The target is an MPN domain-containing protein from Thermoplasmata.

Target sequence: MCLKINKKVPKRERPKPGGSVRAIRKDALRLMLESSRGSLPNEFGGILRAYDGIITEVMVLPGTEQGARAALFRFSNLPSDRSVVGTVHSHPSGNYWPSGADLELFDRFGSIHLICGHPFTIDSWQAYDGRGRPRRIEVIP

Starting binder sequence: QTVDELERELRREVRKRGNDRQLERSVRQFRETYKEMSGKESEKELKQYAKLMIKIVKRFRERRQ

In silico complex, binder last:
């Protein structure tokens, strides 16, 4: 019988807003993908919220004919709380690679950014940091 | 069809899923965004946003089945 050294872990009473993002809930990802499909032929744009480093919510923005970047710039000041970590938008063409304009957006709005592309299945997306470098994040239930 | 009627339709569609937390959060977030729009955007834009949300909720529900 060895000694169990446990429990310097404090009791967690509430999720902490934000954090270094490492994961996304599957239901939030599915909402992003369905929002992307529902916005066609327009791009979908949204704002990501996380708690304890886990993206749990997407705020769907009003669409514009000028695309998701225009919507994000237009509505970027709606969310002001610490849970906001970044953005998501869709590329109807299926290309998940950020454009130069996307990189400018990423530099301004948070530390994590997702692009969803056609065919908008559970694998049809990619995450990036604020400098446009690919990030790997885990999909959790 | 008025914006109020569309908002009621959205709530009805979310209720069809029972207590789906993601959809309930989406309605709350729609209301927050809608408030910010309603002093700044046309009624046409508000209706388009409401219709988008209804479409998304319907699609999200169908994919879960």
């Amino acid at each position: 019988m060895c000694l169990k050294i446990n429990k310097k872990v404090p009791k967690r009473e509430r999720p902490k807003p934000g954090g270094s993002v490492r994961a996304i809930r599957k239901d939030a990802l599915r909402l992003m993908l369905e929002s992307s499909r529902g916005s066609l032929p327009n791009e979908f744009g949204g704002i990501l919220r996380a708690y304890d480093g886990i993206i749990t919510e997407v705020m769907v923005l009003p669409g514009t004919e000028q695309g998701a970047r225009a919507a994000l710039f237009r509505f970027s000041n709606l969310p002001s709380d610490r849970s906001v970590v970044g953005t998501v938008h869709s590329h109807p063409s299926g290309n998940y690679w950020p454009s130069g304009a996307d990189l400018e957006l990423f530099d301004r709005f948070g530390s994590i950014h997702l692009i969803c592309g056609h065919p908008f299945t559970i694998d049809s997306w990619q995450a990036y940091d604020g400098r446009g470098r690919p990030r790997r994040i885990e999909v959790i239930p | 069809q008025t914006v109020d009627e569309l908002e009621r339709e959205l709530r009805r569609e979310v209720r069809k899923r029972g207590n789906d937390r993601q959809l309930e959060r989406s309605v709350r977030q729609f209301r927050e965004t809608y408030k910010e729009m309603s002093g700044k955007e046309s009624e046409k834009e508000l209706k388009q946003y409401a219709k988008l949300m209804i479409k998304i909720v319907k699609r999200f529900r169908e994919r879960r089945q």

Everything said here about structures and binding comes from computational prediction, not from measurement.

## Mutant 1: Q22Y

Gln22, in the binder's second helix, packs against target Asp27 and Leu31 and hydrogen-bonds to the backbone of Thr56. When you put Q22Y into the binder, predicted affinity falls sharply. No reliable bound arrangement emerges, perhaps because a rigid ring is too bulky for this spot between a target helix and strand.

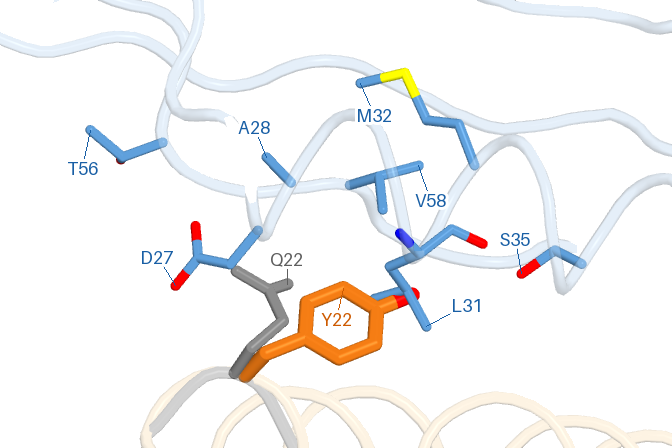
Q22Y overlaid on the earlier pose near target Asp27, Leu31 and Thr56, with the old side chain gray, the new one orange and target residues blue. Here and below, any dashes link polar atoms that lie close in one sampled model; the text counts only contacts that most of the models share.

## Mutant 2: I56M

Ile56, in the binder's third helix, rests on target Ser35 and Val60. Annotation for I56M: strongly affinity-reducing in the prediction. The mutant has no convincing binding mode. Methionine is also hydrophobic, so the site probably depends on isoleucine's compact, branched shape.

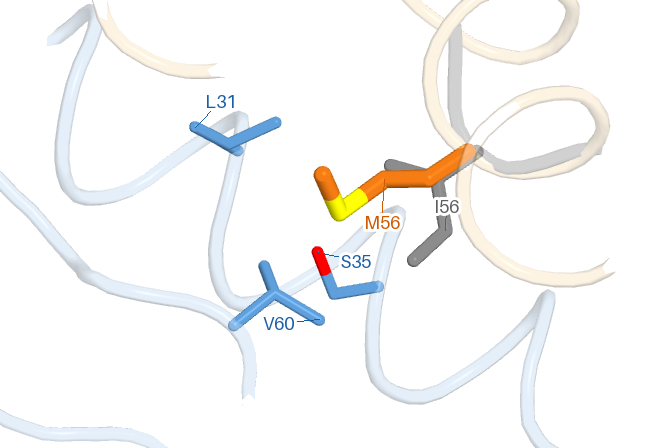
I56M overlaid on the earlier pose, with target Leu31, Ser35 and Val60.

## Mutant 3: Q22F

This substitution again replaces the glutamine touching target Asp27, Leu31 and Thr56. The predicted outcome of Q22F is a large loss of binding. The complex is again uncertain, which implicates the aromatic ring rather than tyrosine's hydroxyl.

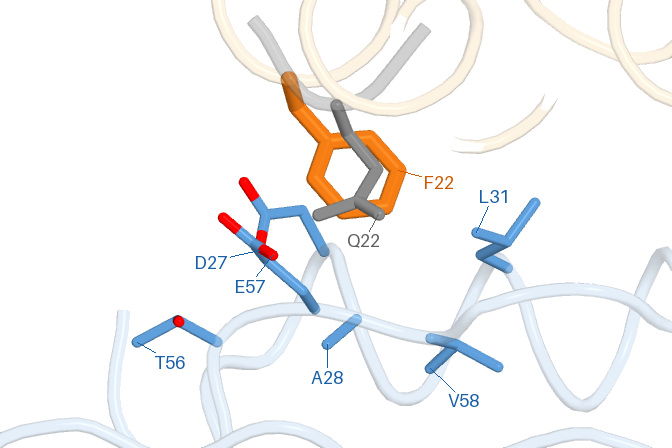
Q22F beside target Asp27, Leu31 and Thr56.

## Mutant 4: R64M

Arg64, near the end of the binder's third helix, has no consistent contact with the target. With R64M in place, predicted affinity rises, and this mutant becomes the current lead. Met64 only grazes target Arg30, while binder Arg59 gains packing against Glu34. Removing a positive charge near Arg30 may matter more than the faint new contact.

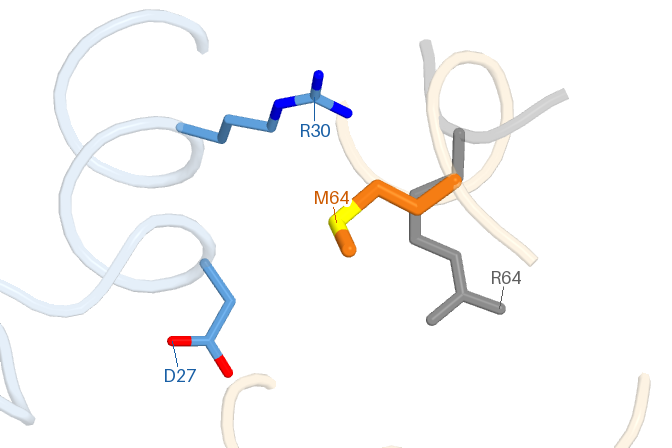
R64M with target Asp27 and Arg30.

## Mutant 5: R63Y

Binder Arg63 lies against target Glu34 and forms a salt bridge with it. Annotation for R63Y: predicted to be strongly affinity-reducing. Tyr63 merely brushes Arg30 and Glu34, and binder Leu52 loses contact with target Ser39. The ring may sit poorly against this charged helix and disturb the packing farther along.

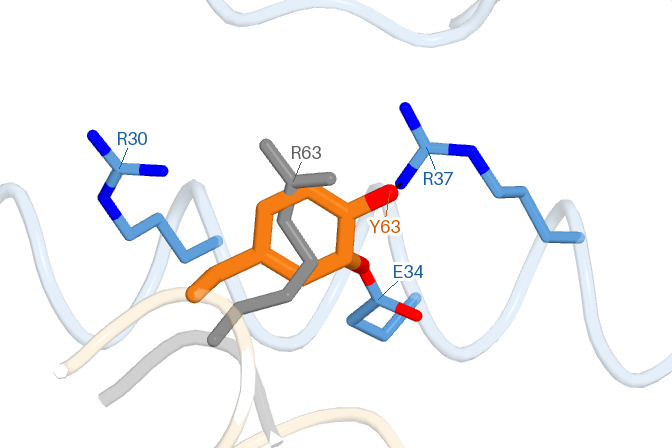
R63Y facing target Arg30, Glu34 and Arg37.

## Mutant 6: E32K

Glu32, in the binder's second helix, only just reaches target Leu78. The computed outcome of E32K is no real change in binding, and the lead is kept. Lys32 finds no lasting partner, and binder Gln29 loses its hydrogen bond to target Glu57. The position is probably too peripheral for its charge to matter much.

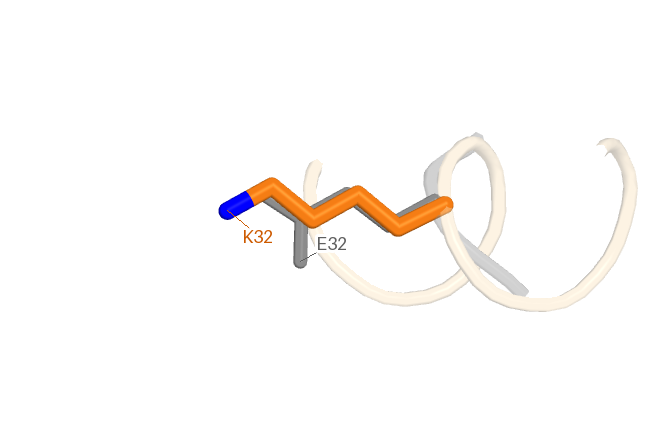
E32K, with no target residue close enough to be drawn.

## Mutant 7: I56W

In the current lead, binder Ile56 packs against target Ser35. When you introduce I56W, expected affinity drops steeply. The model cannot place the binder with confidence, plausibly because the large indole has no room between the two helices.

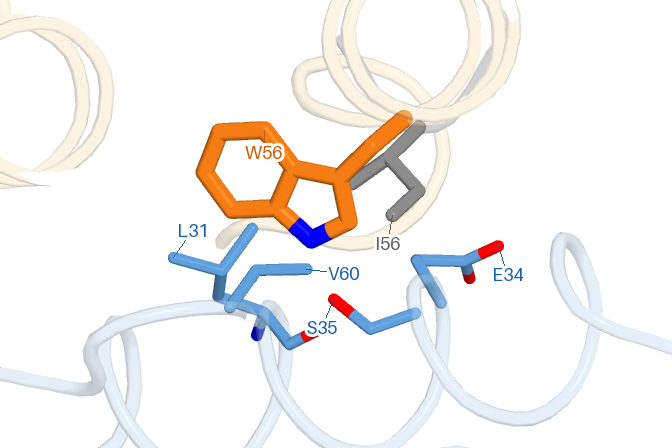
I56W overlaid on the earlier pose, with target Leu31, Glu34, Ser35 and Val60.

## Mutant 8: I56V

I56V shortens the same side chain, the one on target Ser35, by a carbon. Annotation for this substitution: affinity-reducing in the model, though less so than I56M or I56W. Val56 still touches Ser35, and binder Leu52 gains contact with target Gly38. Valine keeps the branching but likely fills the space less completely.

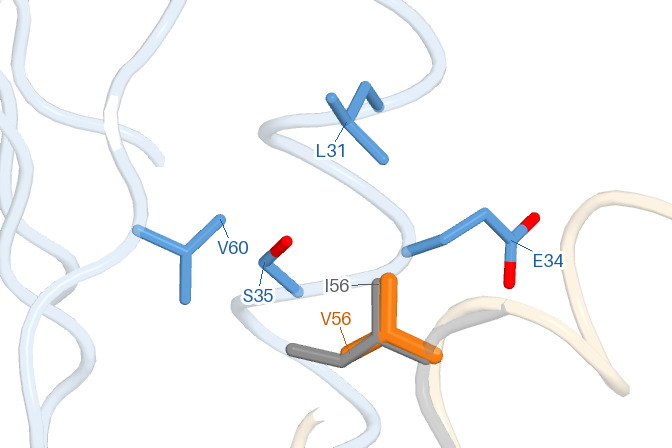
I56V among target Leu31, Ser35 and Val60.

## Mutant 9: E36I

Glu36, in the binder's second helix, leans on Leu78 in a target loop. The outcome of E36I is essentially unchanged predicted binding, so it is not carried forward. Ile36 keeps that contact. Elsewhere, binder Gln22 gains a hydrogen bond to target Asp27, and binder Arg25 nears the like-charged target Arg25. Extra hydrophobicity seems to add little here.

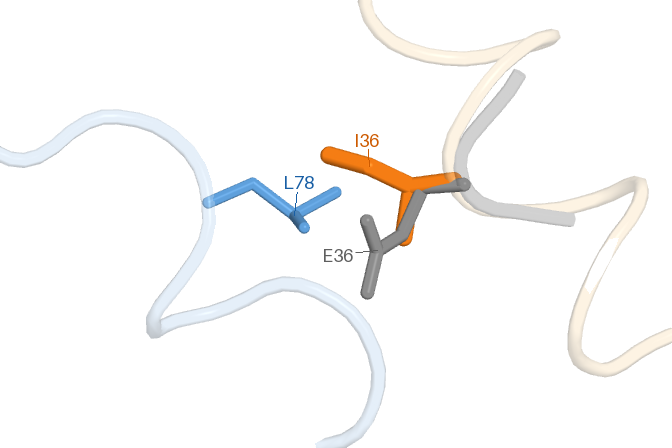
E36I next to target Leu78.

## Mutant 10: T33E

Binder Thr33, also in the second helix, packs against target loop residues Pro62 and Leu78. Put T33E into the binder and predicted affinity falls a long way. No dependable pose remains. A longer, charged side chain is probably costly to bury on this nonpolar patch.

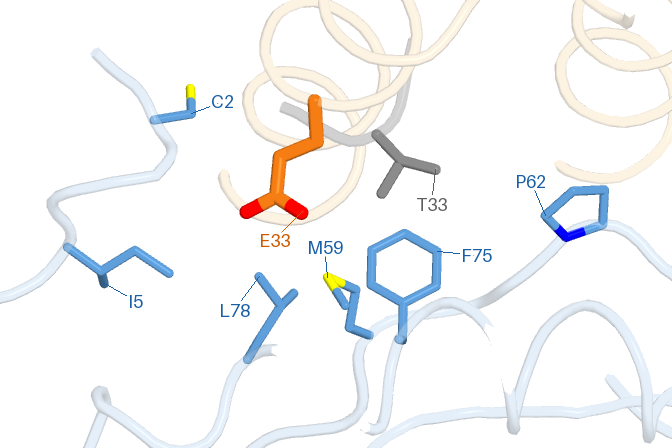
T33E with target Met59, Pro62, Phe75 and Leu78.

## Mutant 11: Y49W

Tyr49, in the binder's third helix, hydrogen-bonds to the backbone of target Val60 and packs against Leu61 and Pro62. Annotation for Y49W: strongly affinity-reducing, as computed. The docking becomes uncertain. Tryptophan is wider and lacks the hydroxyl, so it likely cannot supply the same bond and packing together.

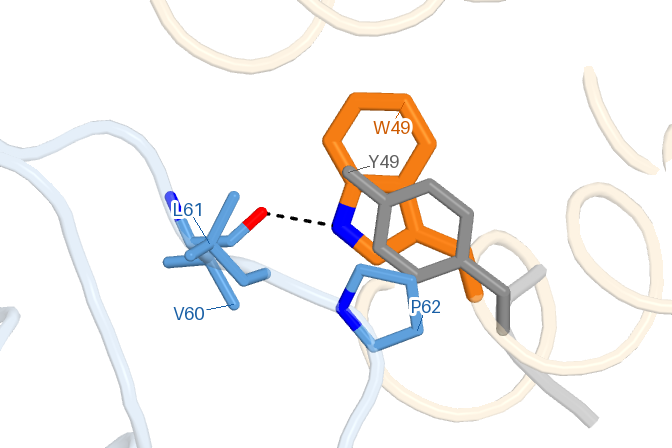
Y49W beside target Val60, Leu61 and Pro62.

## Mutant 12: L52W

Leu52, a helical turn farther along the binder, touches target Ser39. The modelled outcome of L52W is a major loss of binding. The mutant yields no trustworthy complex, suggesting that the indole crowds this end of the target helix.

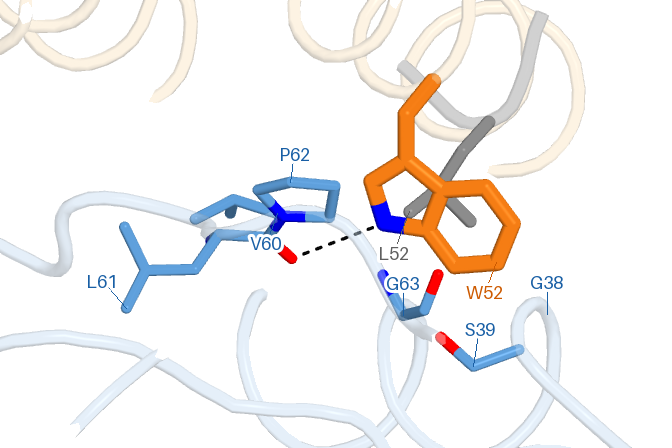
L52W near target Gly38, Ser39 and Pro62.

## Mutant 13: I56K

Here lysine replaces the binder isoleucine that rests on target Ser35. With I56K, predicted affinity falls heavily. No well-defined pose is found. Lysine gives up the branched shape and would probably bury a charge near target Val60.

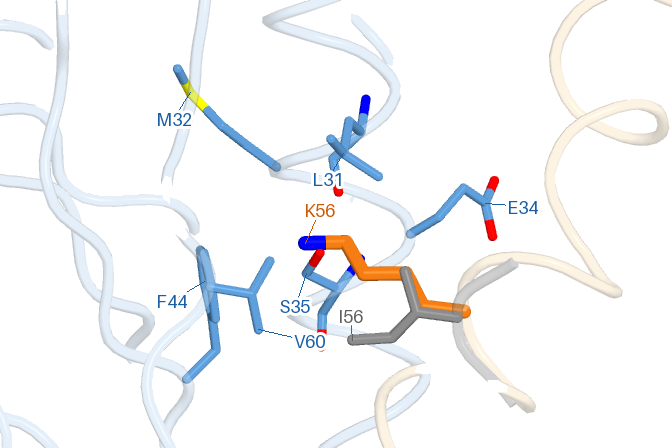
I56K overlaid on the earlier pose, with target Leu31, Glu34, Ser35 and Val60.

## Mutant 14: R63S

The current lead still has Arg63, packed against and salt-bridged to target Glu34. Annotation for R63S: predicted to be affinity-enhancing, so it joins R64M in the lead. Ser63 touches Glu34 without the salt bridge. That bridge seems dispensable, perhaps because binder Arg59 already pairs with Glu34 and the target's nearby arginines disfavor more positive charge. Tyrosine's problem was therefore more likely its bulk.

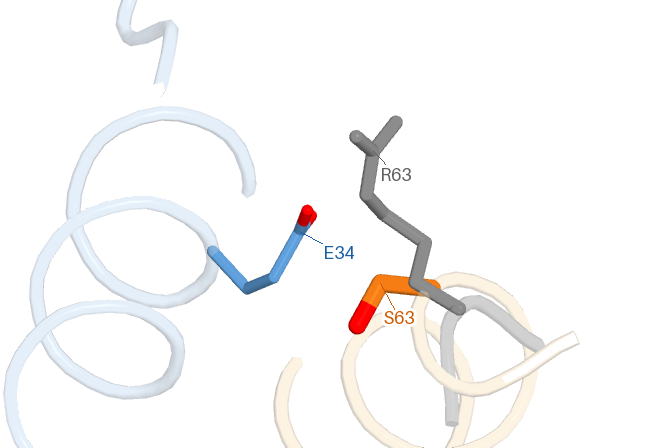
R63S opposite target Glu34.

## Mutant 15: F60R

Phe60, in the binder's third helix, lies on target Arg30 and Leu31. The predicted outcome of F60R is a severe loss of binding. The model settles on no clear arrangement. The substitution presumably removes hydrophobic cover from Leu31 while setting a positive charge beside Arg30.

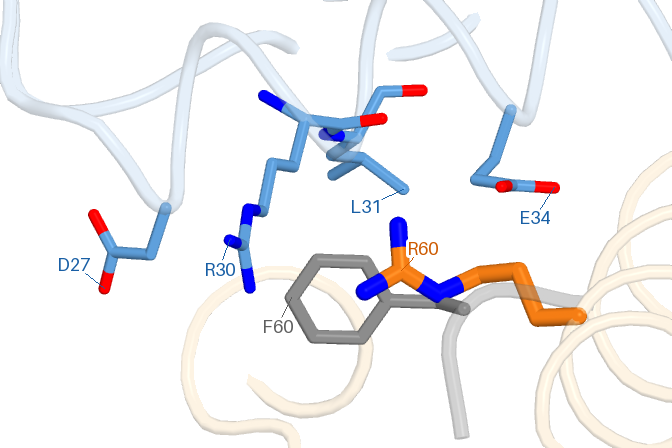
F60R with target Asp27, Arg30, Leu31 and Glu34.

## Mutant 16: K55P

Binder Lys55 packs against target Gly38 and hydrogen-bonds to its backbone. When you put K55P into the binder, computed affinity drops sharply. The bound geometry is no longer reliable. Proline cannot donate that hydrogen bond, and it probably distorts the third helix too.

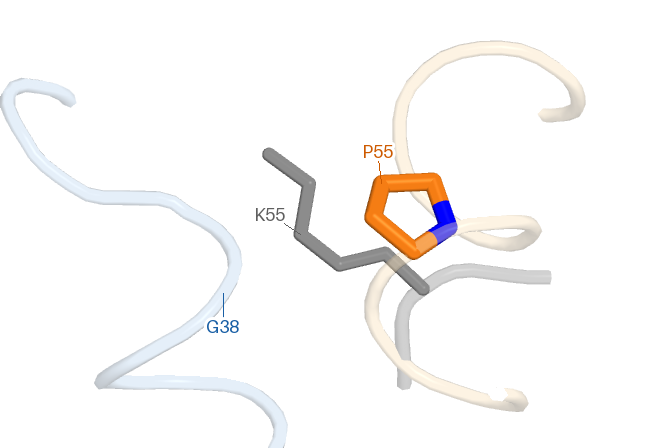
K55P beside target Gly38.

## Mutant 17: Q22L

In the current lead, Gln22 packs against target Asp27 and Ala28 and hydrogen-bonds to Asp27 and the Thr56 backbone. Annotation for Q22L: affinity-enhancing in the prediction, and the lead now carries it alongside R63S and R64M.

Leu22 gives up the hydrogen bonds but packs against Asp27, Ala28 and Leu31. Binder Leu23 also reaches Leu31, Asn19 hydrogen-bonds to target Asp27, and Arg21 forms a salt bridge with target Glu57. Meanwhile, binder Gln29 loses its packing on target Met59, as does Thr33 on Pro62 and Leu78. Leucine seems to offer nonpolar contact without aromatic bulk, letting the second helix settle differently.

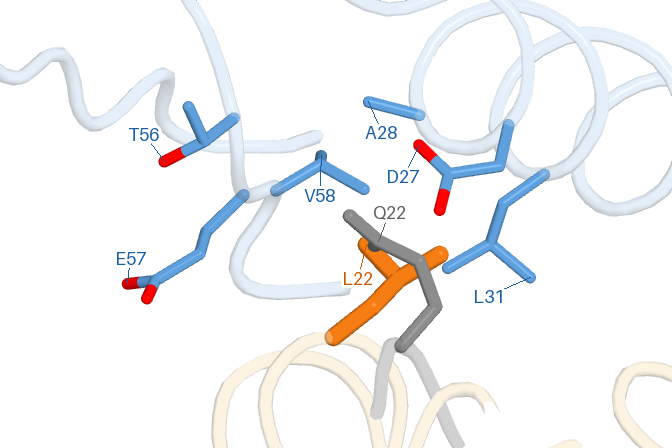
Q22L among target Asp27, Ala28, Leu31 and Thr56.

## Mutant 18: R59Q

Binder Arg59 salt-bridges target Glu34 and packs against both it and the like-charged Arg37. The expected outcome of R59Q is a loss of binding. Gln59 still touches Glu34 and hydrogen-bonds to its side chain and backbone. Binder Gln29 regains contacts with target Glu57 and Met59, and Thr33 with Pro62, but the Asn19 hydrogen bond, the Arg21 salt bridge and Leu22's contact with Ala28 disappear. With Arg63 gone, the charge pairing at position 59 may be hard to spare.

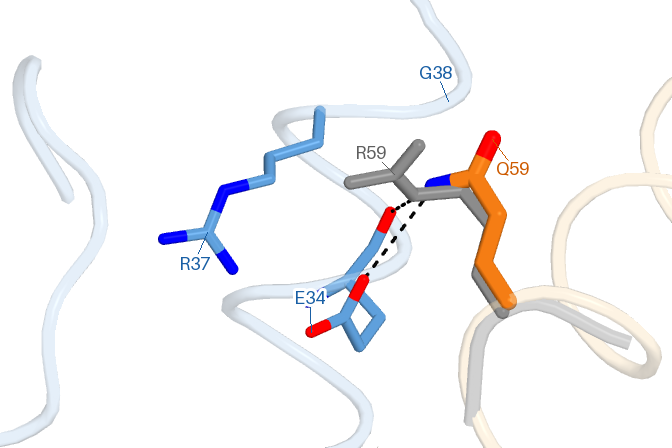
R59Q facing target Glu34, Arg37 and Gly38.

## Mutant 19: S38P

Ser38, in the binder's second helix, makes only glancing contact with target Arg74. With S38P, predicted affinity falls markedly. Pro38 has no persistent target contact. Binder Gln29 regains target Met59, but Asn19, Arg21 and Ser26 lose their interactions with target Asp27, Glu57 and Val58, respectively. Local contacts do not explain so large an effect, though proline may distort the helix.

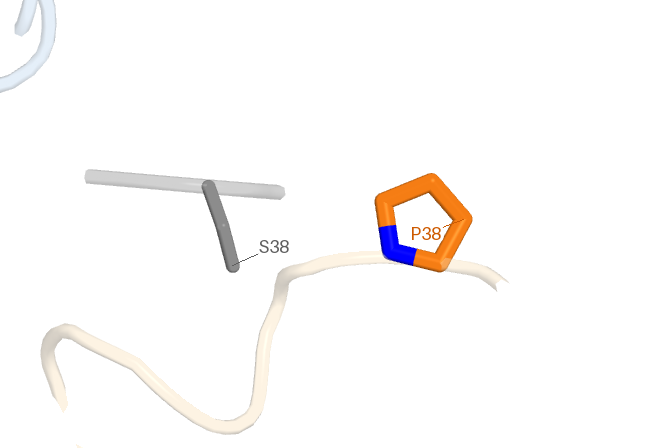
S38P, with the old binder overlaid on the new pose and no target residue near enough to be drawn.

## What the predictions favor

The best design overall is mutant 17, which combines Q22L, R63S and R64M. Its modelled interface is confident, and its predicted binding is far better than that of the starting binder.

Final sequence: QTVDELERELRREVRKRGNDRLLERSVRQFRETYKEMSGKESEKELKQYAKLMIKIVKRFRESMQ

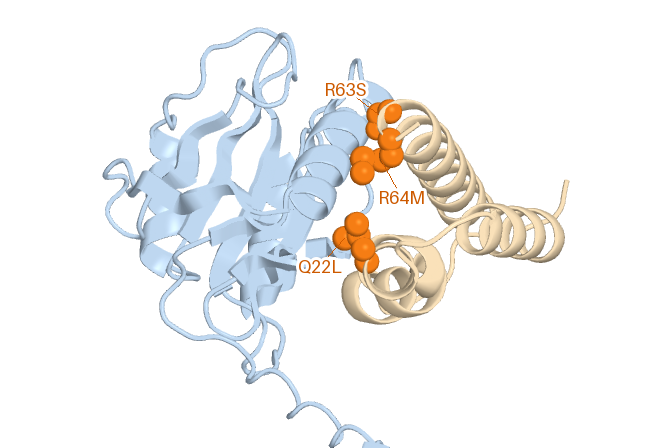
The final complex, with the target pale blue, the binder pale orange and the side chains from Q22L, R63S and R64M as orange spheres.

Along the target helix from Asp27 to Ser39, the predictions favor closely fitted nonpolar side chains on the binder: leucine at 22, phenylalanine at 60 and isoleucine at 56, which outperforms every replacement tried. They also favor Arg59 to pair with target Glu34, Lys55 to reach the Gly38 backbone, a small serine at 63 and an uncharged methionine at 64.

On the neighboring target strand and loop, they favor keeping binder Tyr49 for its backbone hydrogen bond and packing, with the compact, uncharged Thr33 nearby. In the final model, binder Arg21 and Arg25 pair with target Glu57, Ser26 hydrogen-bonds to the strand's backbone, and Met37 packs against target Leu61, Ala71 and Phe75, although no substitution tests these four positions. Binder positions 32 and 36 appear tolerant.

The predictions argue against aromatic rings at binder positions 22 and 63, tryptophan at 49, 52 or 56, charge at 33, 56 or 60, and proline at the helical positions 38 and 55.